Minibinder variants against a Colwelliaceae lysozyme inhibitor domain protein

The target was a C-type lysozyme inhibitor domain-containing protein from Colwelliaceae.

Target sequence: MKFITVMAFVLLSVGCKATTKTSTAAATTNESVPNKLSWSCKEMFGSSKELVRLDAYPDEYMGKVYFDGEYESAYYRKEGLKRYWHFGEDGKHQIQLKPNGEAYYHDFSDAAEGESVTSELTLECDRN

Starting binder sequence: MKQKVKFILAMKNHFAIFISLKDEELRFTMFYYSDGKTSLFSKSIPVEEATEEGVKEIIEKIVEEAKIPEEYREDFSNIDYKKMAEQLKKNQ

Modelled complex:
């Protein structure tokens, strides 16, 4: 069974005049090679086997998460010194990556309004 | 029914807003990033209420309920709600 997730990105830039990018921002046809960042992550207190792979395309606000045997398309952004991948239904699955390489998987599927969730998984990630 | 995922992202410091369509409902989900934590706030409206006024109202309700600090609320004052509503109706 193949999960082909088609994400239509509508990017609205608050406080700037880039609102025209919101309707089709996921489709880029640039001549240069897009910047790509990648991390290989393993369970912090478990096996040394790669469990998660994170790809980021910062100029596109896009990413990919390889998790549990499949790639999923993700929304990617950097906030402060932390990086975030949002994927799954309504973007409620999150990988949060700190600059020291620690990362956390959060599942907001059943989260109460306004509350943070406890991480489901703690990861140790190395930049590729 | 298939869920159509449509993202309208408010790309400013501290938050991102996701919009999805399912069963004739538009769900607005805001993730607010503060102090290294992420909180979620969401509200839905019927798709027929996705007018300029309807979209503005639901985003303002989310901002108020999330108690977004006043210093960050200026980021919402420049949203082109008319264009957002047009895109949501076009992509339903």
């Amino acid at each position: 069974m193949k999960f082909i997730t088609v994400m239509a990105f509508v990017l609205l830039s608050v406080g700037c005049k880039a609102t025209t990018k919101t309707s089709t921002a996921a489709a880029t046809t640039n001549e240069s090679v897009p910047n790509k960042l990648s991390w290989s992550c393993k369970e912090m207190f478990g096996s040394s086997k790669e469990l998660v792979r994170l790809d980021a395309y910062p100029d596109e606000y896009m990413g990919k998460v390889y998790f549990d045997g499949e790639y999923e398309s993700a929304y990617y952004r950097k906030e402060g010194l932390k990086r975030y991948w949002h994927f799954g239904e309504d973007g409620k699955h999150q990988i949060q990556l700190k600059p020291n390489g620690e990362a956390y998987y959060h599942d907001f599927s059943d989260a109460a309004e306004g509350e943070s969730v406890t991480s489901e998984l703690t990861l140790e990630c190395d930049r590729n | 029914m298939k869920q159509k995922v449509k993202f309208i992202l408010a790309m400013k410091n501290h938050f991102a807003i996701f919009i999805s369509l399912k069963d004739e409902e538009l769900r607005f989900t805001m993730f607010y990033y503060s102090d290294g934590k992420t909180s979620l706030f969401s509200k839905s409206i019927p798709v027929e209420e996705a007018t300029e006024e309807g979209v503005k109202e639901i985003i303002e309700k989310i901002v108020e309920e999330a108690k977004i600090p006043e210093e960050y609320r200026e980021d919402f004052s420049n949203i082109d709600y008319k264009k957002m509503a047009e895109q949501l109706k076009k992509n339903q």

Every structure and binding outcome here came from computation, not experiment.

1. Following M11K, R27Y and T38K, predicted binding to the target was reduced, and the starting design was retained. Binder Arg27 had formed a salt bridge with target Asp90, whereas tyrosine made no lasting contact. Binder Thr38, in the third strand, had hydrogen-bonded to target Gln94 and packed against Phe108, which lysine only grazed. The pose changed, and either loss could have contributed.

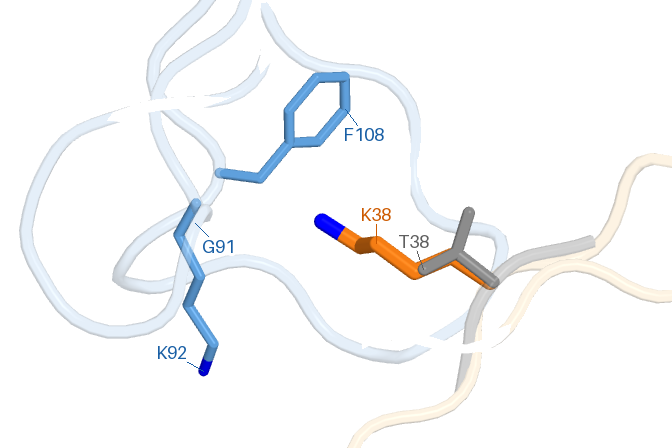
T38K near target Gly91, Lys92 and Phe108, with the old binder laid onto the new pose, the old side chain gray, the new one orange and target residues blue. These views use one predicted model apiece and draw its polar contacts as dashes; the text follows the consensus of the predictions, so the two can differ.

2. Our calculations indicated that L40M favored complex formation, and the mutation was carried forward. Like leucine, methionine at this third-strand position lay against target Lys92 and Phe108 and shared a backbone hydrogen bond with target Gly114. The unchanged contacts did not explain the gain, though the more flexible side chain may have fitted better.

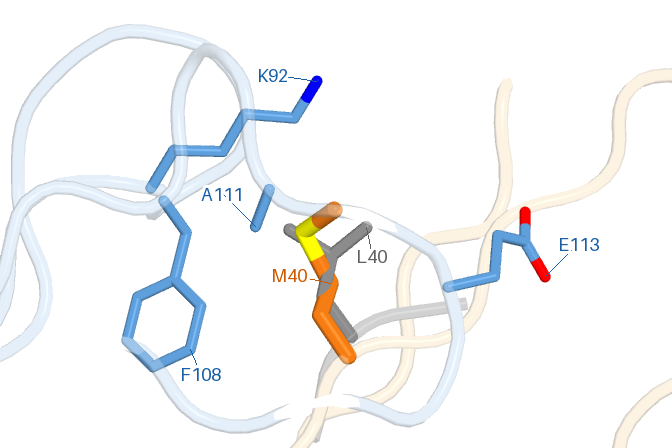
L40M with target Lys92, Phe108, Ala111 and Glu113.

3. F7K, N13K and K22R yielded a binder predicted to grip the target less firmly than the best design so far. Binder Arg22 preserved the salt bridge to target Glu89, and loop position 7 made only glancing contact before and after. Binder position 13 exchanged packing against target Glu79 for a backbone hydrogen bond to Arg77. The pose shifted, and no single cause stood out.

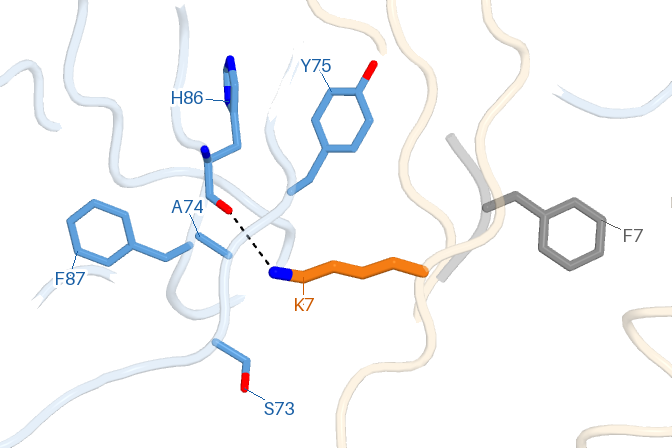
F7K near target Tyr75, His86 and Phe87, with the old binder laid onto the new pose.

4. Following K4F, M11D and A16L, predicted binding was enhanced, and all three were kept. In the binder's first strand, Ala16 had scarcely reached target Arg77, while leucine packed against both Arg77 and His86, plausibly filling spare room. Binder Phe4 gave up lysine's salt bridge to target Glu89 but lay against Glu89 and Asp90, and binder Asp11 had no stable partner. The gain could not be assigned to one mutation.

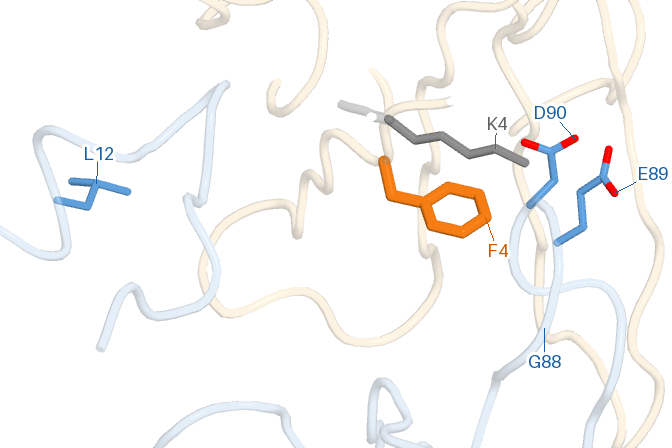
K4F with target Leu12, Gly88, Glu89 and Asp90.

5. Our calculations indicated that N13F, F31M and S39N strongly disfavored complex formation. Binder Phe31, in the second strand, had contacted target His86, Gly91, Lys92 and Phe108. Methionine reached only His86 and Lys92, suggesting that a flat ring covered this patch better. Binder Phe13 also lost asparagine's hydrogen bond to the target Lys78 backbone, and binder Asn39 only brushed target Gly114, where serine had packed.

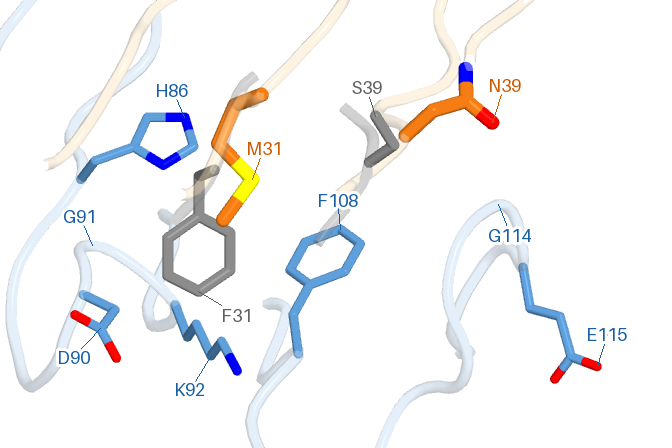
F31M and S39N with target His86, Gly91, Lys92, Phe108 and Gly114.

6. L9F, R27Y and T38K yielded a binder expected to hold the target far less firmly than the best design so far. It could not be placed reliably, so its contacts were unknown. Binder Leu9 had been peripheral, but replacing Arg27 and Thr38 again removed the side chains that had bonded to target Asp90 and Gln94, a possible cause shared with variant 1.

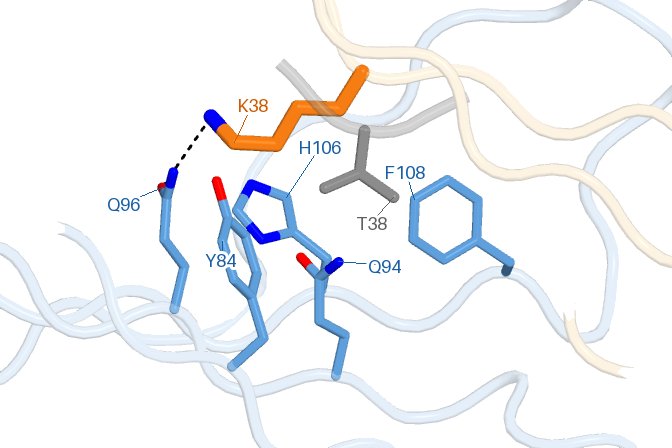
T38K with target Tyr84, Gln94, Gln96, His106 and Phe108.

7. Following D35G, predicted binding was essentially unaltered, and the mutation was not adopted. Neither aspartate nor glycine in this binder loop made lasting contact with the target, consistent with a neutral result despite a shift in pose.

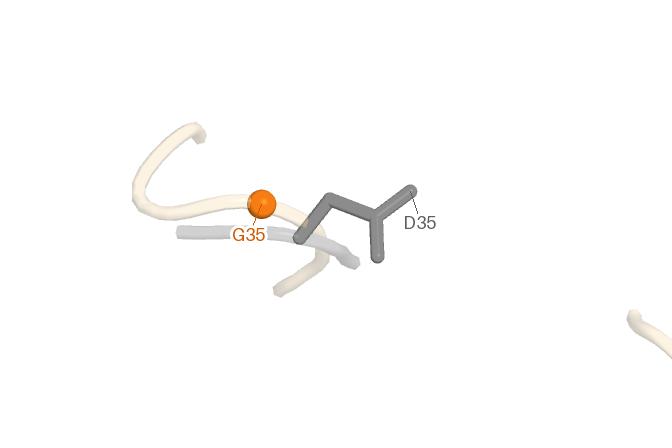
D35G, with no target residue close enough to draw.

8. Our calculations indicated that K6M, F15D and T38R strongly disfavored complex formation. Binder Arg38 kept the contacts with target Gln94 and Phe108 and added His106 and Val117. However, binder position 6 lost its packing against target Tyr75, binder Asp15 lost phenylalanine's light contact with target Arg77, and binder Phe31 came away from target His86. The new third-strand contacts apparently did not offset these losses.

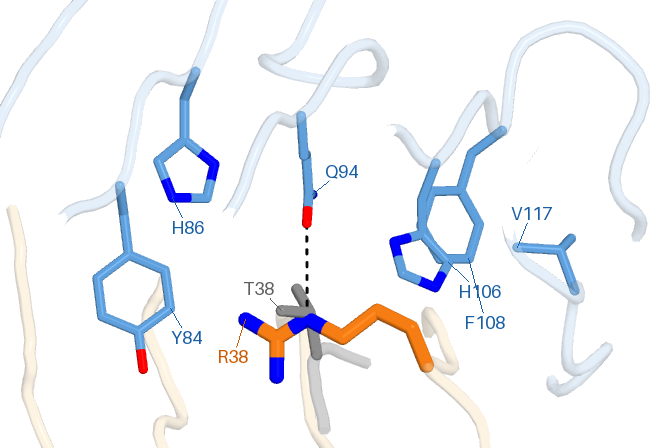
T38R with target Gln94, His106, Phe108 and Val117.

9. F7N, F18D and K37E yielded a binder predicted to grip the target more firmly, and it became the best design so far. Binder Phe7 had rested on target Met7, whereas asparagine hydrogen-bonded to the target Glu60 backbone and packed against Tyr61. Binder Asp18 gave up the ring's contacts with target His86 and Gly91 but hydrogen-bonded to Tyr75, despite the like charge of target Asp90 nearby. Binder position 37 stayed marginal. In the shifted pose, binder Ala10 met target Tyr61 and binder Lys22 regained a salt bridge to target Glu89. The added polar bonds may together have outweighed the lost packing.

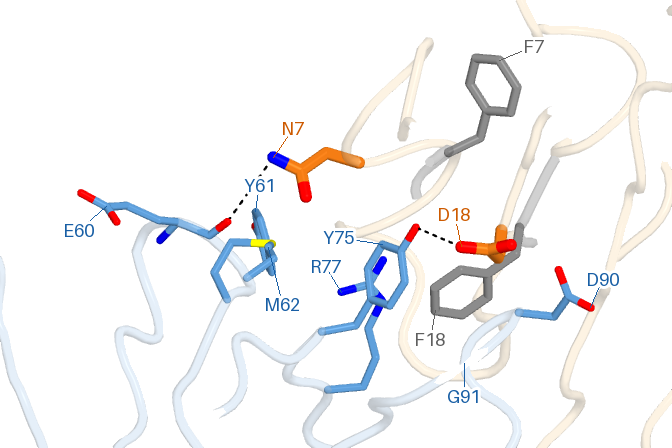
F18D and F7N with target Glu60, Tyr61, Tyr75 and Asp90.

10. Following Y33S, predicted binding was greatly reduced. Binder Tyr33, in the second strand, had packed against target Arg77, Glu79 and Tyr84 while hydrogen-bonding to His86. Serine bonded to target Arg77 and still touched Tyr84, but lost Glu79 and His86, and binder Asn7, Phe15 and Leu16 also lost contacts as the pose moved. This single mutation suggested that the site needed tyrosine's bulk and reach.

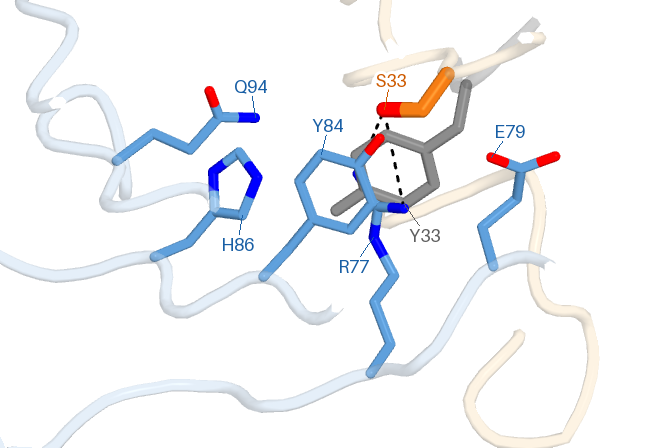
Y33S with target Arg77, Glu79, Tyr84 and His86.

11. Our calculations indicated that N13K disfavored complex formation. Binder Asn13 had packed against target Glu79, but lysine only skimmed Glu79 and Lys78, and binder Asn7 lost its bond to target Glu60. The positive charges of target Arg77 and Lys78 may have offset any attraction to the glutamate.

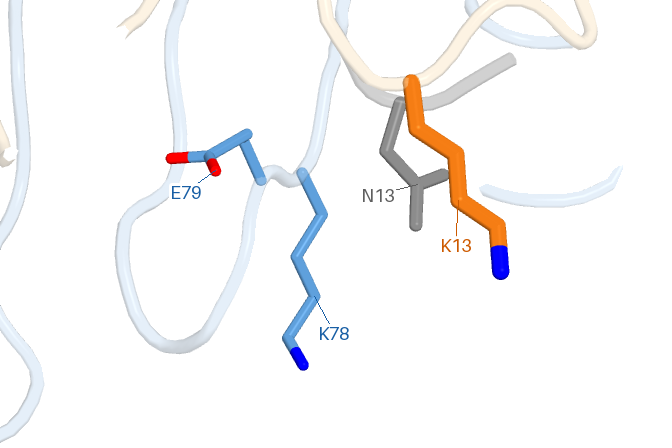
N13K with target Lys78 and Glu79.

12. D18F, G36D and S42V yielded a binder with a weaker predicted grip than the best design so far. Binder Phe18 recovered packing against target His86 and Gly91 but lost the hydrogen bond to Tyr75. Binder Asp36 added salt bridges to target Lys82 and Lys98, and binder Val42 kept the backbone bond to target Glu113. Elsewhere, binder Asn7 and Ala10 lost their respective contacts with target Glu60 and Tyr61, which may have cost more than was gained.

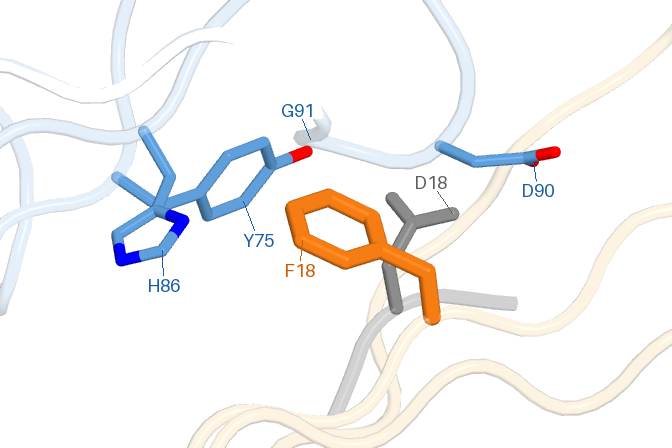
D18F with target Tyr75, His86, Asp90 and Gly91.

13. Following N13K, G36D and S39L, modelled binding was reduced. Binder Asp36 paired with target Lys82, and binder Leu39 extended its position's packing from target Gly114 to Glu115 and Ser116. Binder Lys13 again made little contact with target Glu79. Since N13K had been unfavorable alone, it may have accounted for the decline.

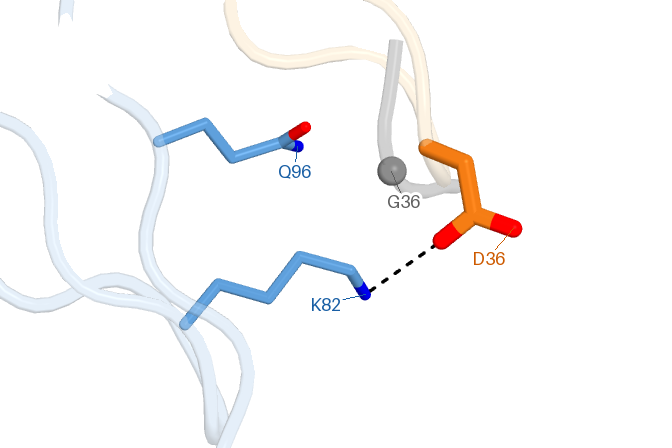
G36D near target Lys82 and Gln96, with the old binder laid onto the new pose.

14. Our calculations indicated that N13D, D18H and F31L strongly disfavored complex formation. No dependable pose emerged. The replaced side chains had contacted target Glu79, Tyr75 and the patch around His86 and Phe108, respectively. Losing the binder's Phe31 ring was a plausible cause, as in variant 5, but was not isolated.

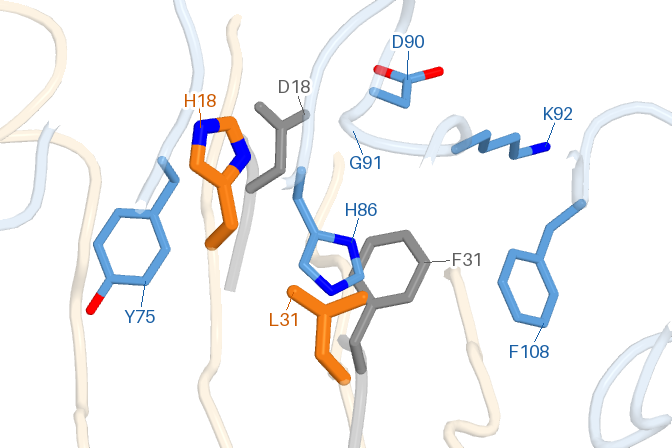
F31L and D18H with target Tyr75, His86, Asp90, Lys92 and Phe108.

15. S42V yielded a binder predicted to hold the target less firmly than the best design so far. The backbone hydrogen bond from this third-strand position to target Glu113 persisted. Binder Phe41 lost its packing against that glutamate, while binder Met40 gained contact with target Ala111. These small rearrangements did not clearly explain the result.

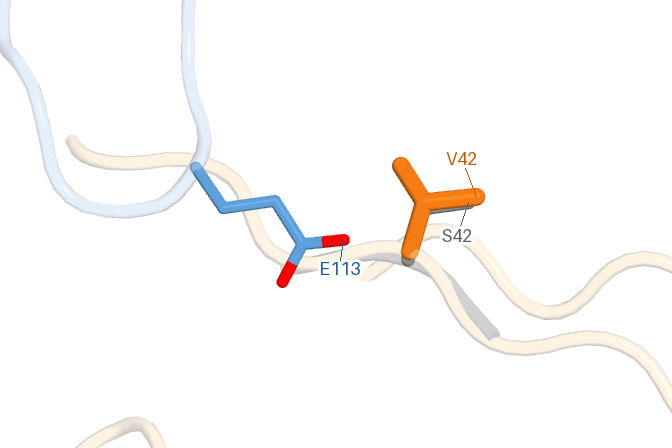
S42V near target Glu113, with the old binder laid onto the new pose.

16. Following L16V, G36D and M40F, predicted binding fell sharply. The shorter binder Val16 kept target Tyr75 and His86 but no longer reached Arg77. Binder Phe40 added contacts with target Ala111, Ala112 and Glu113, and binder Asp36 bridged to target Lys82 and Lys98. The pose shifted, so lost reach at position 16 or excess bulk at position 40 may have spoiled the fit.

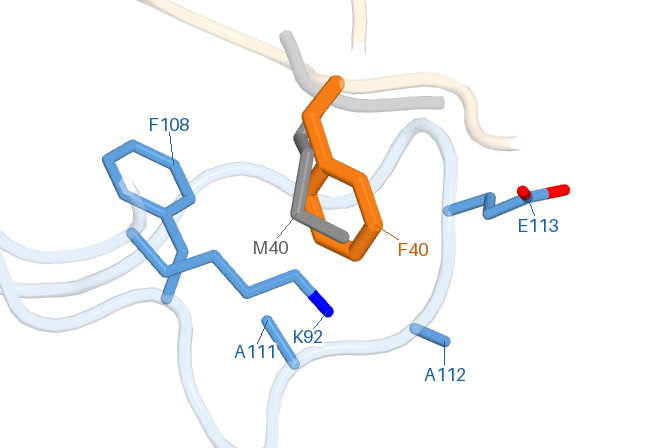
M40F with target Lys92, Phe108, Ala111, Ala112 and Glu113.

17. Our calculations indicated that N7V, L16E and S42R strongly disfavored complex formation. The pose was too uncertain for new contacts to be read. Valine's side chain could not reproduce binder Asn7's hydrogen bond to target Glu60. Glutamate introduced a charge where binder Leu16 had lain against target Tyr75, Arg77 and His86, possibly at a desolvation cost.

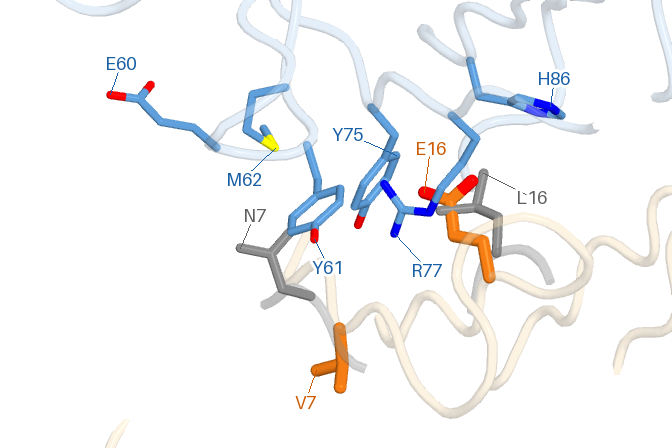
L16E and N7V near target Glu60, Tyr61, Tyr75, Arg77 and His86, with the variant laid onto the earlier design's pose.

18. D75E yielded a binder expected to grip the target less firmly than the best design so far. Neither residue at this position in the binder's second helix made lasting target contact. The hydrogen bonds from binder Asn7 to target Glu60 and from the binder Phe15 backbone to target Arg77 disappeared, but the contacts did not reveal why.

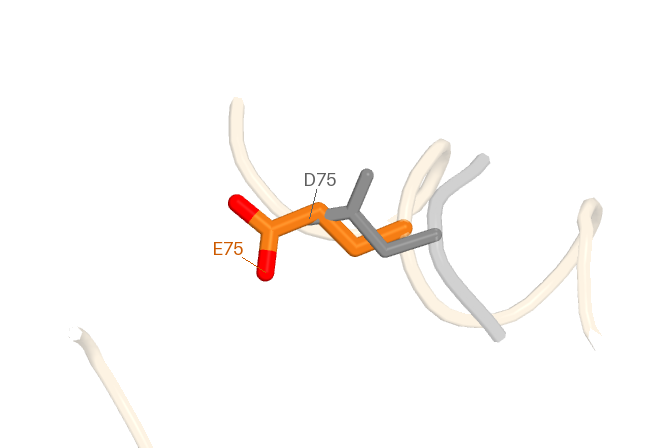
D75E, with no target residue close enough to draw.

19. Following S20Q, K22S and F31W, predicted binding was greatly reduced, and the complex could not be modelled reliably. Binder Ser20 had hydrogen-bonded to target Asp90, and binder Lys22 had formed a salt bridge with target Glu89. Disturbing these polar pairs, or crowding the binder's Phe31 site with a larger ring, could have been responsible.

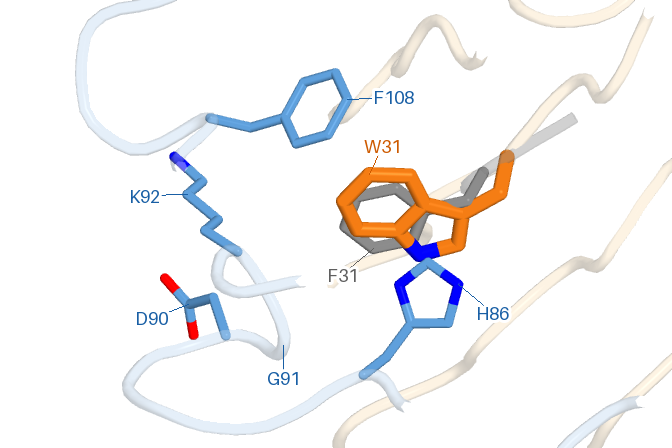
F31W with target His86, Asp90, Gly91, Lys92 and Phe108.

The best design overall was variant 9, which carried K4F, F7N, M11D, A16L, F18D, K37E and L40M. It was predicted to bind far better than the starting design, and its interface was modelled with confidence.

Final binder sequence: MKQFVKNILADKNHFLIDISLKDEELRFTMFYYSDGETSMFSKSIPVEEATEEGVKEIIEKIVEEAKIPEEYREDFSNIDYKKMAEQLKKNQ

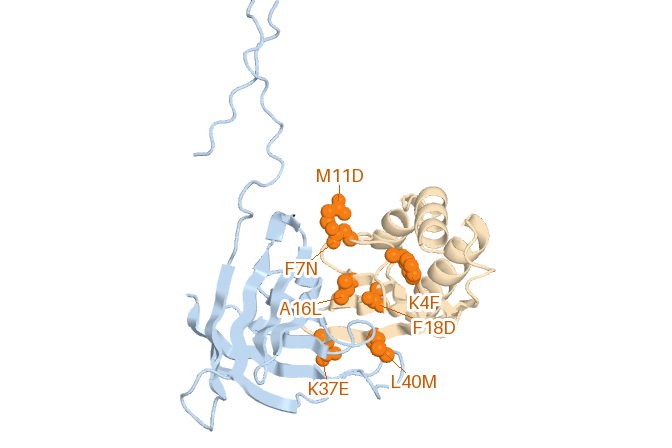
The whole final complex, with the target pale blue, the binder pale orange and side chains that differ from the start as orange spheres.

The predictions favored a binder whose strands laid aromatic and other hydrophobic side chains across the target surface around His86 and Phe108. Single mutations supported tyrosine over serine at binder position 33, facing target Arg77, Glu79, Tyr84 and His86, and methionine over leucine at position 40, facing target Lys92 and Phe108. They also supported keeping the binder's small polar Asn13 and Ser42. Binder Phe31 and Leu16 appeared well sized for their sites, although that evidence came only from combined mutations.

Around this core, the predictions favored polar partners, again on grouped evidence: binder Asn7 for the target Glu60 backbone, Asp18 for target Tyr75, Thr38 for target Gln94, and Ser20, Lys22 and Arg27 for the target's acidic Glu89 and Asp90 loop. The binder's third strand also made backbone bonds to target Glu113 and Gly114. Variants fared worse in the calculations when they shrank binder Tyr33, replaced Phe31 or Leu16, or put a long positive side chain at position 13 or 38. Extra salt bridges from binder position 36 did not rescue any variant that carried them.